The target is an EthD domain-containing protein from Alphaproteobacteria.

Target sequence: MTTVTVESIGVEAQPLAILDDFVPDPEGLRRFAMTADFAPALNHYPGVRADLPPSYLATQLPIVAAAAAEAFGRTGPIRVVDASFSIVSTPVGDLTIPQRLPHIDAFTEDRIALVHYLSPEGGDGTAFFRHRATGFETVDERRRDLFFRHLDTELRHRGPPPPGYLLGDTPLFECITTEPARYNRALLYRSWNLHSGAIAPDNALSANADDGRLTVTGFFSIG

Starting binder sequence: RPKSVMEAFERHFDGVREKVLNHGDELTDEEFISLFSGALELLDRIWRRAAAGASEEELLELFN

Predicted starting complex, target first:
Amino acid sequence: MTTVTVESIGVEAQPLAILDDFVPDPEGLRRFAMTADFAPALNHYPGVRADLPPSYLATQLPIVAAAAAEAFGRTGPIRVVDASFSIVSTPVGDLTIPQRLPHIDAFTEDRIALVHYLSPEGGDGTAFFRHRATGFETVDERRRDLFFRHLDTELRHRGPPPPGYLLGDTPLFECITTEPARYNRALLYRSWNLHSGAIAPDNALSANADDGRLTVTGFFSIG
Amino acid sequence: RPKSVMEAFERHFDGVREKVLNHGDELTDEEFISLFSGALELLDRIWRRAAAGASEEELLELFN
């Protein structure tokens, strides 16, 4: 039985929905992932992705809808923008600049992100950030041009961010909270939050579903 | 000091940056994020190749 808790992130008080026991059979989902055809992501994600079983969304979308209504006041039709198994696996030396910075997935209120943790060991999590120069914890359409002007200028002056996955505070961004992973926990948050995976420094970055940081990542438009 | 590489980068990046920063309303969110990320990735490739000793001609090839 899924348990929903809603927390508040930072001074902008953005909601974070925490859904424990998200699927009834996480072991079965893991076994499916172990047979899935993982391939390198061609976009910003630093790792590999595979298709979900067809039943995942059919079963979980009603739960996502209920949690989004509770946490964000968002109701109405859900459009799935993208959803997949995801395993962070890109070696540190191969990370691009965008992969070494907090990011935003969308700039509008209707866009909601899901991360569903499927690694029994737990450990890593999801971190949320404040951009120091602007004070922004979220980037909506109104803030977008200013935020990206600042970031462009800052990177040109400072040079590339340090190599490696984000670890806490940086010169440009303050980590305002980290929500730890729990086996079969899902997080829902607005896509306009500055965030990144909280990847432990000792993570082996395995691309295998059985010992990698296995998640489901989902991106939705609601209402 | 590769002035022509810097000029090529500034010209190329100014075109992408202009679209992102001044015409962003004409883009979907995904297009906006992708263009900005792509500009940063090109900058990263230039930095990495320069640090590895790439010649000005080798760096200019990144703009083709």

All complexes described here are computer models, and the binding outcomes drawn from them are predictions, not measurements.

## Step 1: W47→Y

W47, in the binder's second helix, rests against target I97, G159 and P160. Replacing it with tyrosine is predicted to be harmless but no better, so the starting design remains the reference, the best design so far. Y47 still reaches I97 and P160, suggesting that a smaller aromatic ring can do much the same job.

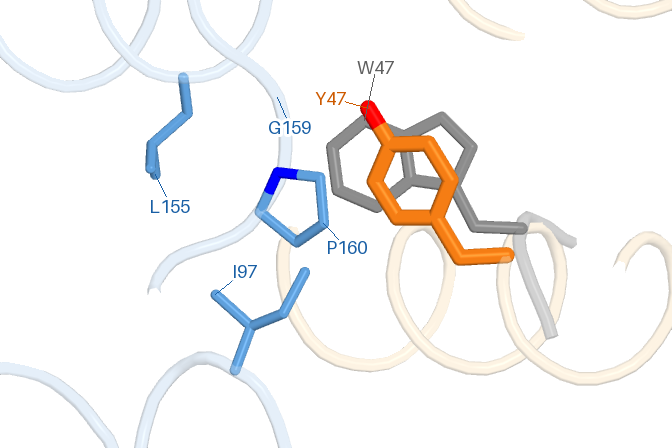
W47→Y beside target I97, L155, G159 and P160, with the old side chain in gray, the new one in orange and target residues in blue. Each close-up shows one of several predicted models, with close polar atoms joined by dashes; the text goes by what most predictions agree on, which may be fewer bonds.

## Step 2: G24→W

Binder G24, in the first helix, only grazes target R144. Tryptophan here is computed to be unfavorable and is dropped. The modeled ring has no well-defined position, so the contacts do not explain the loss.

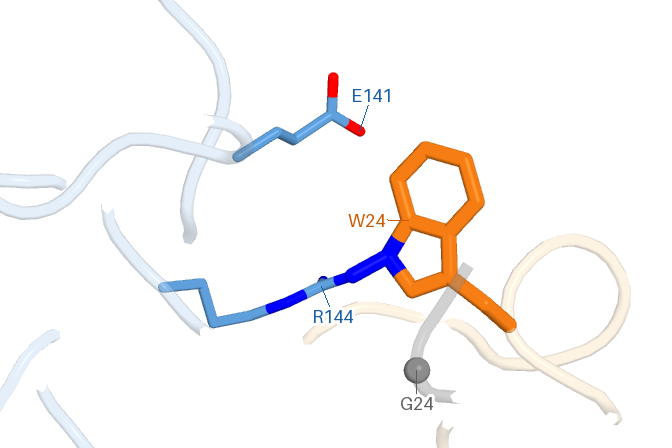
G24→W near target E141 and R144.

## Step 3: S37→N

In the second helix, binder S37 touches target P98. Predicted affinity is higher with asparagine, and this variant becomes the reference. N37 keeps P98 and also meets the target loop residue H44, probably because the longer polar side chain spans a gap that serine cannot.

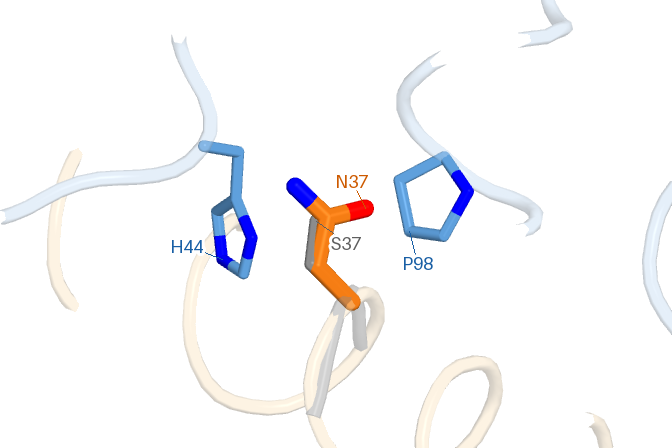
S37→N with target H44 and P98.

## Step 4: F9→Y

Binder F9, in the first helix, lies against target R156. Tyrosine is predicted to improve binding greatly and joins N37 in the reference.

The ring stays on R156, while its added hydroxyl hydrogen-bonds to target D152. Nearby, binder F13 shifts from target R156 to R149, and binder R17 gains a salt bridge to target D145. Binder F36 and L40 lose touch with target L151 and I97, respectively. The benefit may come from both the new hydrogen bond and the resettling of the first helix.

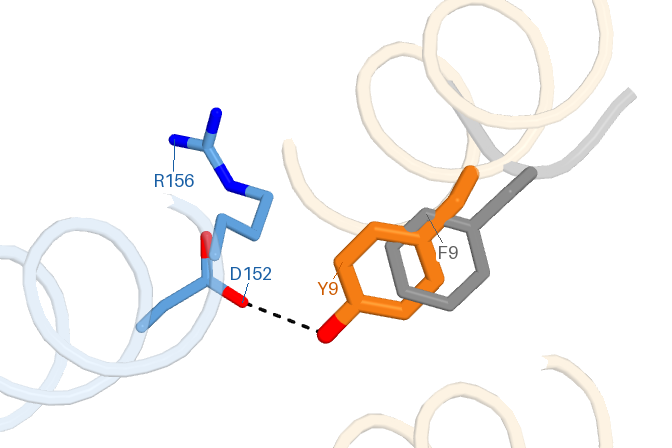
F9→Y with target D152 and R156.

## Step 5: D44→Y

Binder D44, in the second helix, contacts target I97 and forms a salt bridge with R100. The mutation to tyrosine is predicted to be very harmful and is not kept.

Y44 retains I97 but offers R100 only a hydrogen bond. Binder E41 also loses its hydrogen bond to target H44, and binder R48 lets go of the target backbone at G93 and L95. A bulky neutral ring probably both removes the charge pairing and displaces its neighbors.

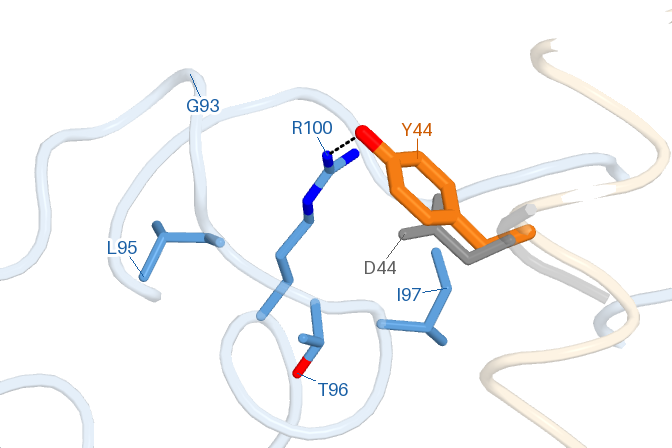
D44→Y among target G93, L95, T96, I97 and R100.

## Step 6: I33→R

I33, in the binder's second helix, nestles against the target loop at D105 and F107. With arginine, predicted affinity is far lower, and the reference stands. R33 keeps F107 and hydrogen-bonds to the D105 backbone, but the salt bridge between binder E30 and target R111 disappears. A long, positively charged side chain seems a poor substitute for a compact hydrophobic one here.

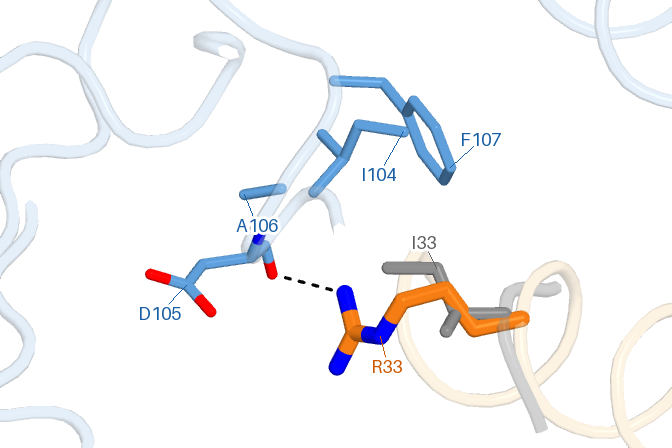
I33→R beside target I104, D105, A106 and F107.

## Step 7: R17→Q

Binder R17, in the first helix, pairs with target D145 while pressing against the similarly charged R149. Glutamine leaves predicted binding about the same, so R17 stays. Q17 hydrogen-bonds to R149, and binder M6 gains contact with target R156. Losing the salt bridge may be offset by exchanging charge repulsion for a hydrogen bond.

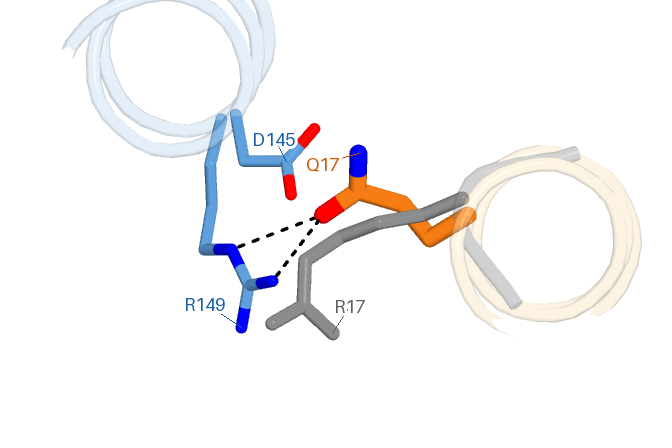
R17→Q with target D145 and R149.

## Step 8: I33→K

This mutation puts lysine where binder I33 meets target D105 and F107. It is predicted to impair binding, though less severely than arginine, and I33 is retained.

K33 touches F107 and hydrogen-bonds to the target backbone at I104 and D105. Binder E30 again loses target R111, and binder E41 loses target T96. For both basic substitutions, new backbone bonds apparently fail to repay the disruption nearby.

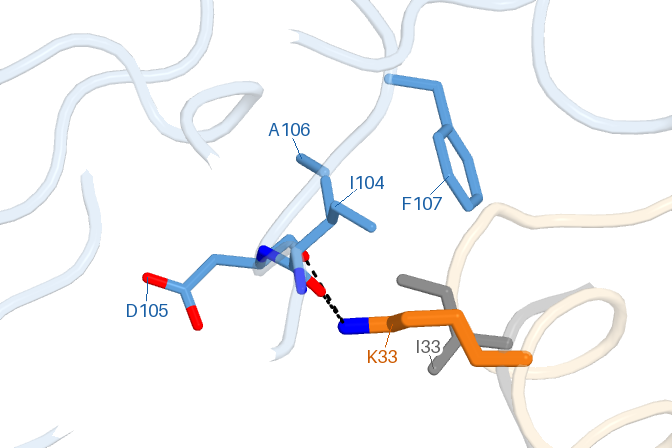
I33→K beside target I104, D105, A106 and F107.

## Step 9: L43→P

Binder L43 sits within the second helix and touches target R156. Proline is computed to be highly unfavorable, leaving the reference unchanged. P43 makes no lasting contact with the target, and binder Y9 separates from target D152 and R156. Proline lacks the backbone hydrogen that a helix needs, so it may distort this helix and shift the other.

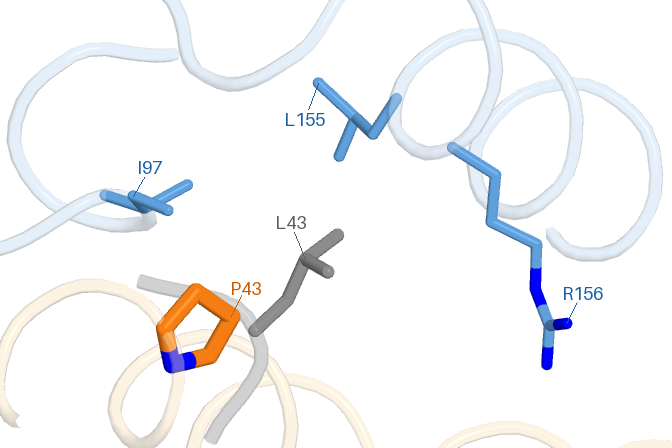
L43→P near target I97, L155 and R156.

## Step 10: N37→E

Binder N37 lies against target H44 and P98. Glutamate is predicted to be neutral and is not adopted. E37 hydrogen-bonds to H44 and keeps P98, while binder E41 loses contact with target T96. Together with step 3, this suggests that reaching H44 matters more than the side chain's charge.

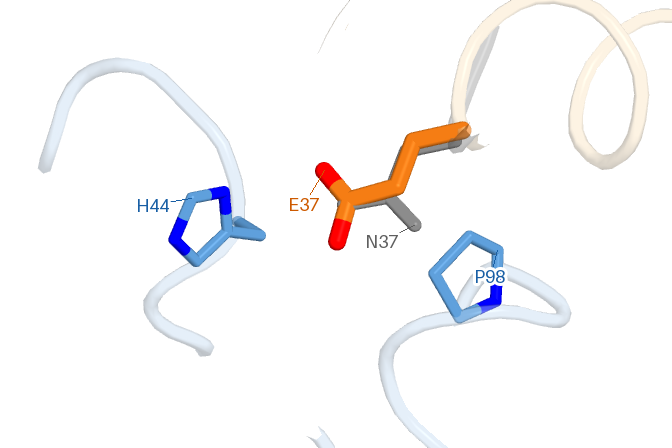
N37→E with target H44 and P98.

## Step 11: W47→V

In the current reference, binder W47 covers target I97, L155, G159 and P160. Valine is predicted to impair binding severely and is discarded. V47 has no stable hold on the target, and binder Y9 loses target D152 and R156. Since tyrosine is tolerated in step 1, this patch probably needs the reach and broad face of a ring, which valine lacks.

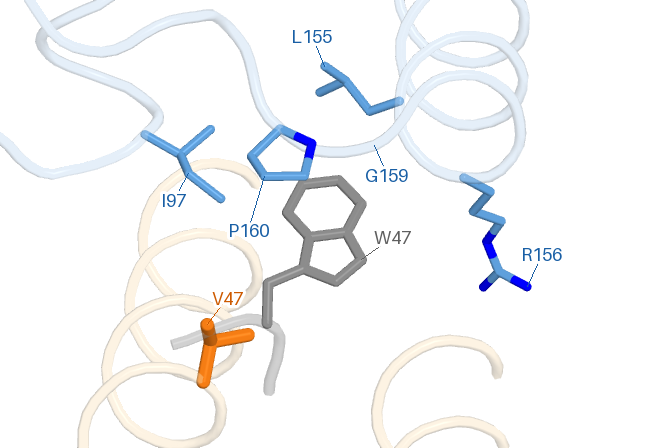
W47→V among target I97, L155, R156, G159 and P160.

## Step 12: F32→I/W47→Y

These mutations lie toward opposite ends of the binder's second helix. F32 contacts target F107, R144 and F148, while W47 contacts target I97, L155, G159 and P160. Together they are predicted to be helpful, and both enter the reference.

I32 keeps F107 and R144 but gives up F148, which binder F13 now touches. Y47 stays against G159 and P160 and hydrogen-bonds to the target backbone at L155 and R156. Binder M6 and V20 pick up target R156 and R144, respectively, although binder Y9 loses target D152.

The backbone bonds and the repacking could each contribute. W47→Y alone is neutral in the starting design, but neither mutation is tested alone in this background, so the credit cannot be assigned.

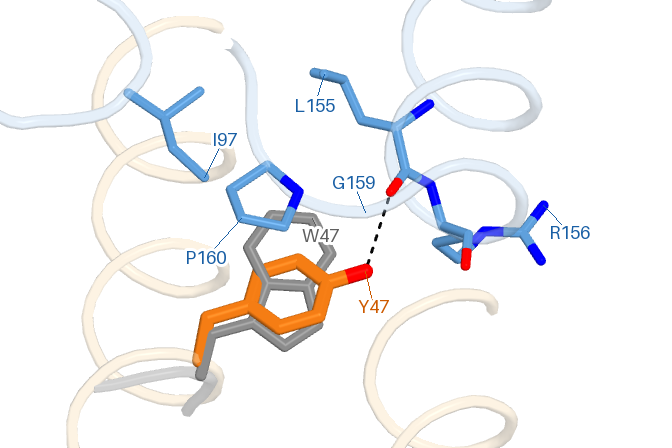
The W47→Y mutation of this pair, with target I97, L155, R156, G159 and P160.

## Step 13: L40→F

Binder L40, midway along the second helix, touches target P98. Predicted affinity is essentially unchanged with phenylalanine, so leucine remains. F40 extends to target F148, L151, D152 and L155 as well, and binder Y9 regains its hydrogen bond to D152. The contacts do not explain why this broader fit brings no gain.

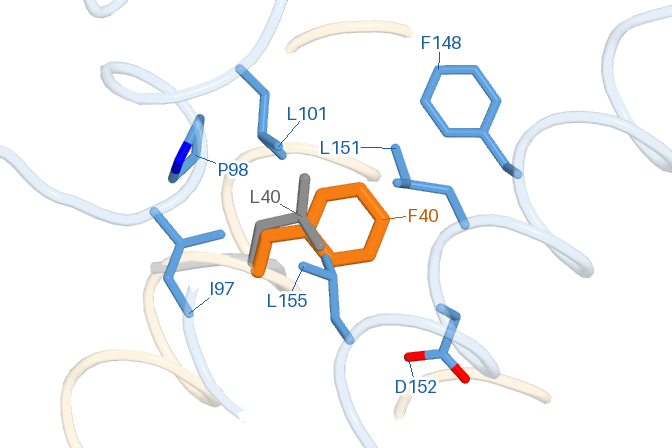
L40→F among target I97, P98, L101, F148, L151, D152 and L155.

## Step 14: M6→E/L21→K

In the first helix, binder M6 leans on target R156 and binder L21 on target D145. Making both positions charged is predicted to be harmless, without benefit, and neither mutation is carried forward. K21 forms a salt bridge with D145, whereas E6 scarcely reaches R156. Binder Y9 recovers target D152, but binder V20 and L43 lose target R144 and L155, respectively. These gains and losses may cancel.

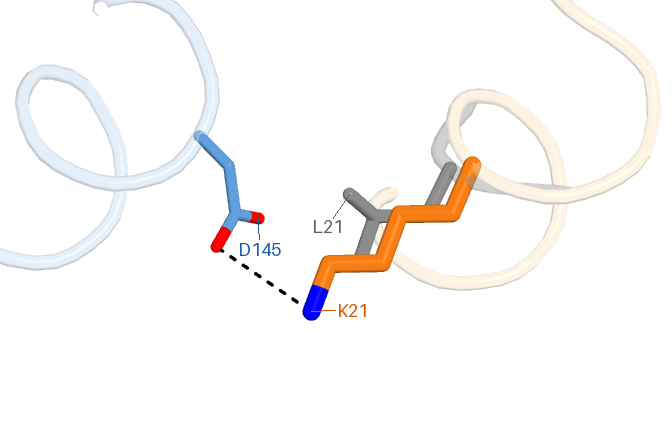
The L21→K mutation of this pair, with target D145.

## Step 15: E30→D

Binder E30, early in the second helix, forms a salt bridge with target R111. Shortening it to aspartate is computed to make little difference, and the reference keeps E30. D30 preserves the bridge, although binder E41 loses target T96. Either acid appears long enough to reach R111.

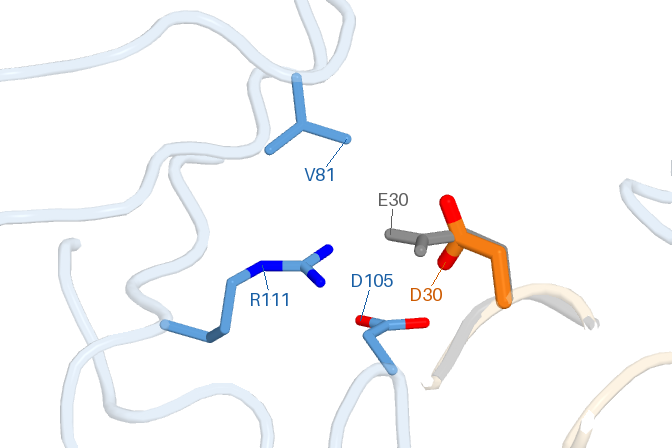
E30→D near target V81, D105 and R111.

## What the target favors

The best design overall is the step 12 variant, carrying F9→Y/F32→I/S37→N/W47→Y. Its predicted affinity is far higher than that of the start, and its interface is modeled with confidence.

Final binder sequence: RPKSVMEAYERHFDGVREKVLNHGDELTDEEIISLFNGALELLDRIYRRAAAGASEEELLELFN

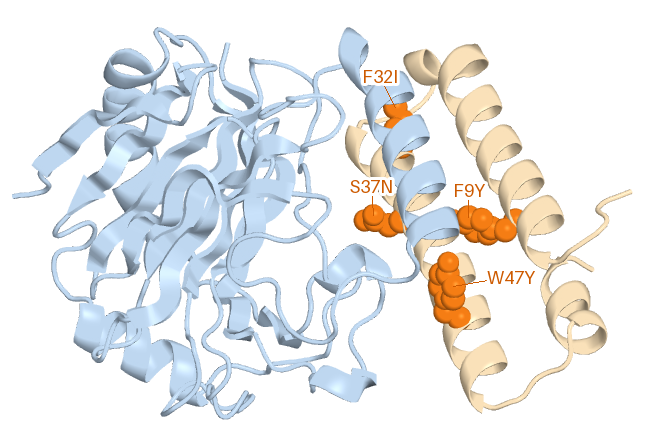
The whole final complex, with the target in pale blue, the binder in pale orange and side chains that differ from the start as orange spheres.

On the binder's first helix, the predictions favor tyrosine at position 9, facing target R156 and D152, although its hydrogen bond to D152 is absent from the final model. On the second helix, they favor a compact hydrophobic residue at 33 against target F107, a polar side chain at 37 long enough to reach target H44, and an aromatic ring at 47 over target G159 and P160. Binder I32 is supported only in combination with Y47. Acids suit binder positions 30 and 44, opposite target R111 and R100.

Binder positions 6, 17, 21 and 40 tolerate the alternatives tried, but extra contacts or charge pairs there bring no predicted gain. The predictions argue against tryptophan at binder position 24, a positive charge at 33, proline at 43, a bulky neutral replacement for D44 and a small side chain such as valine at 47.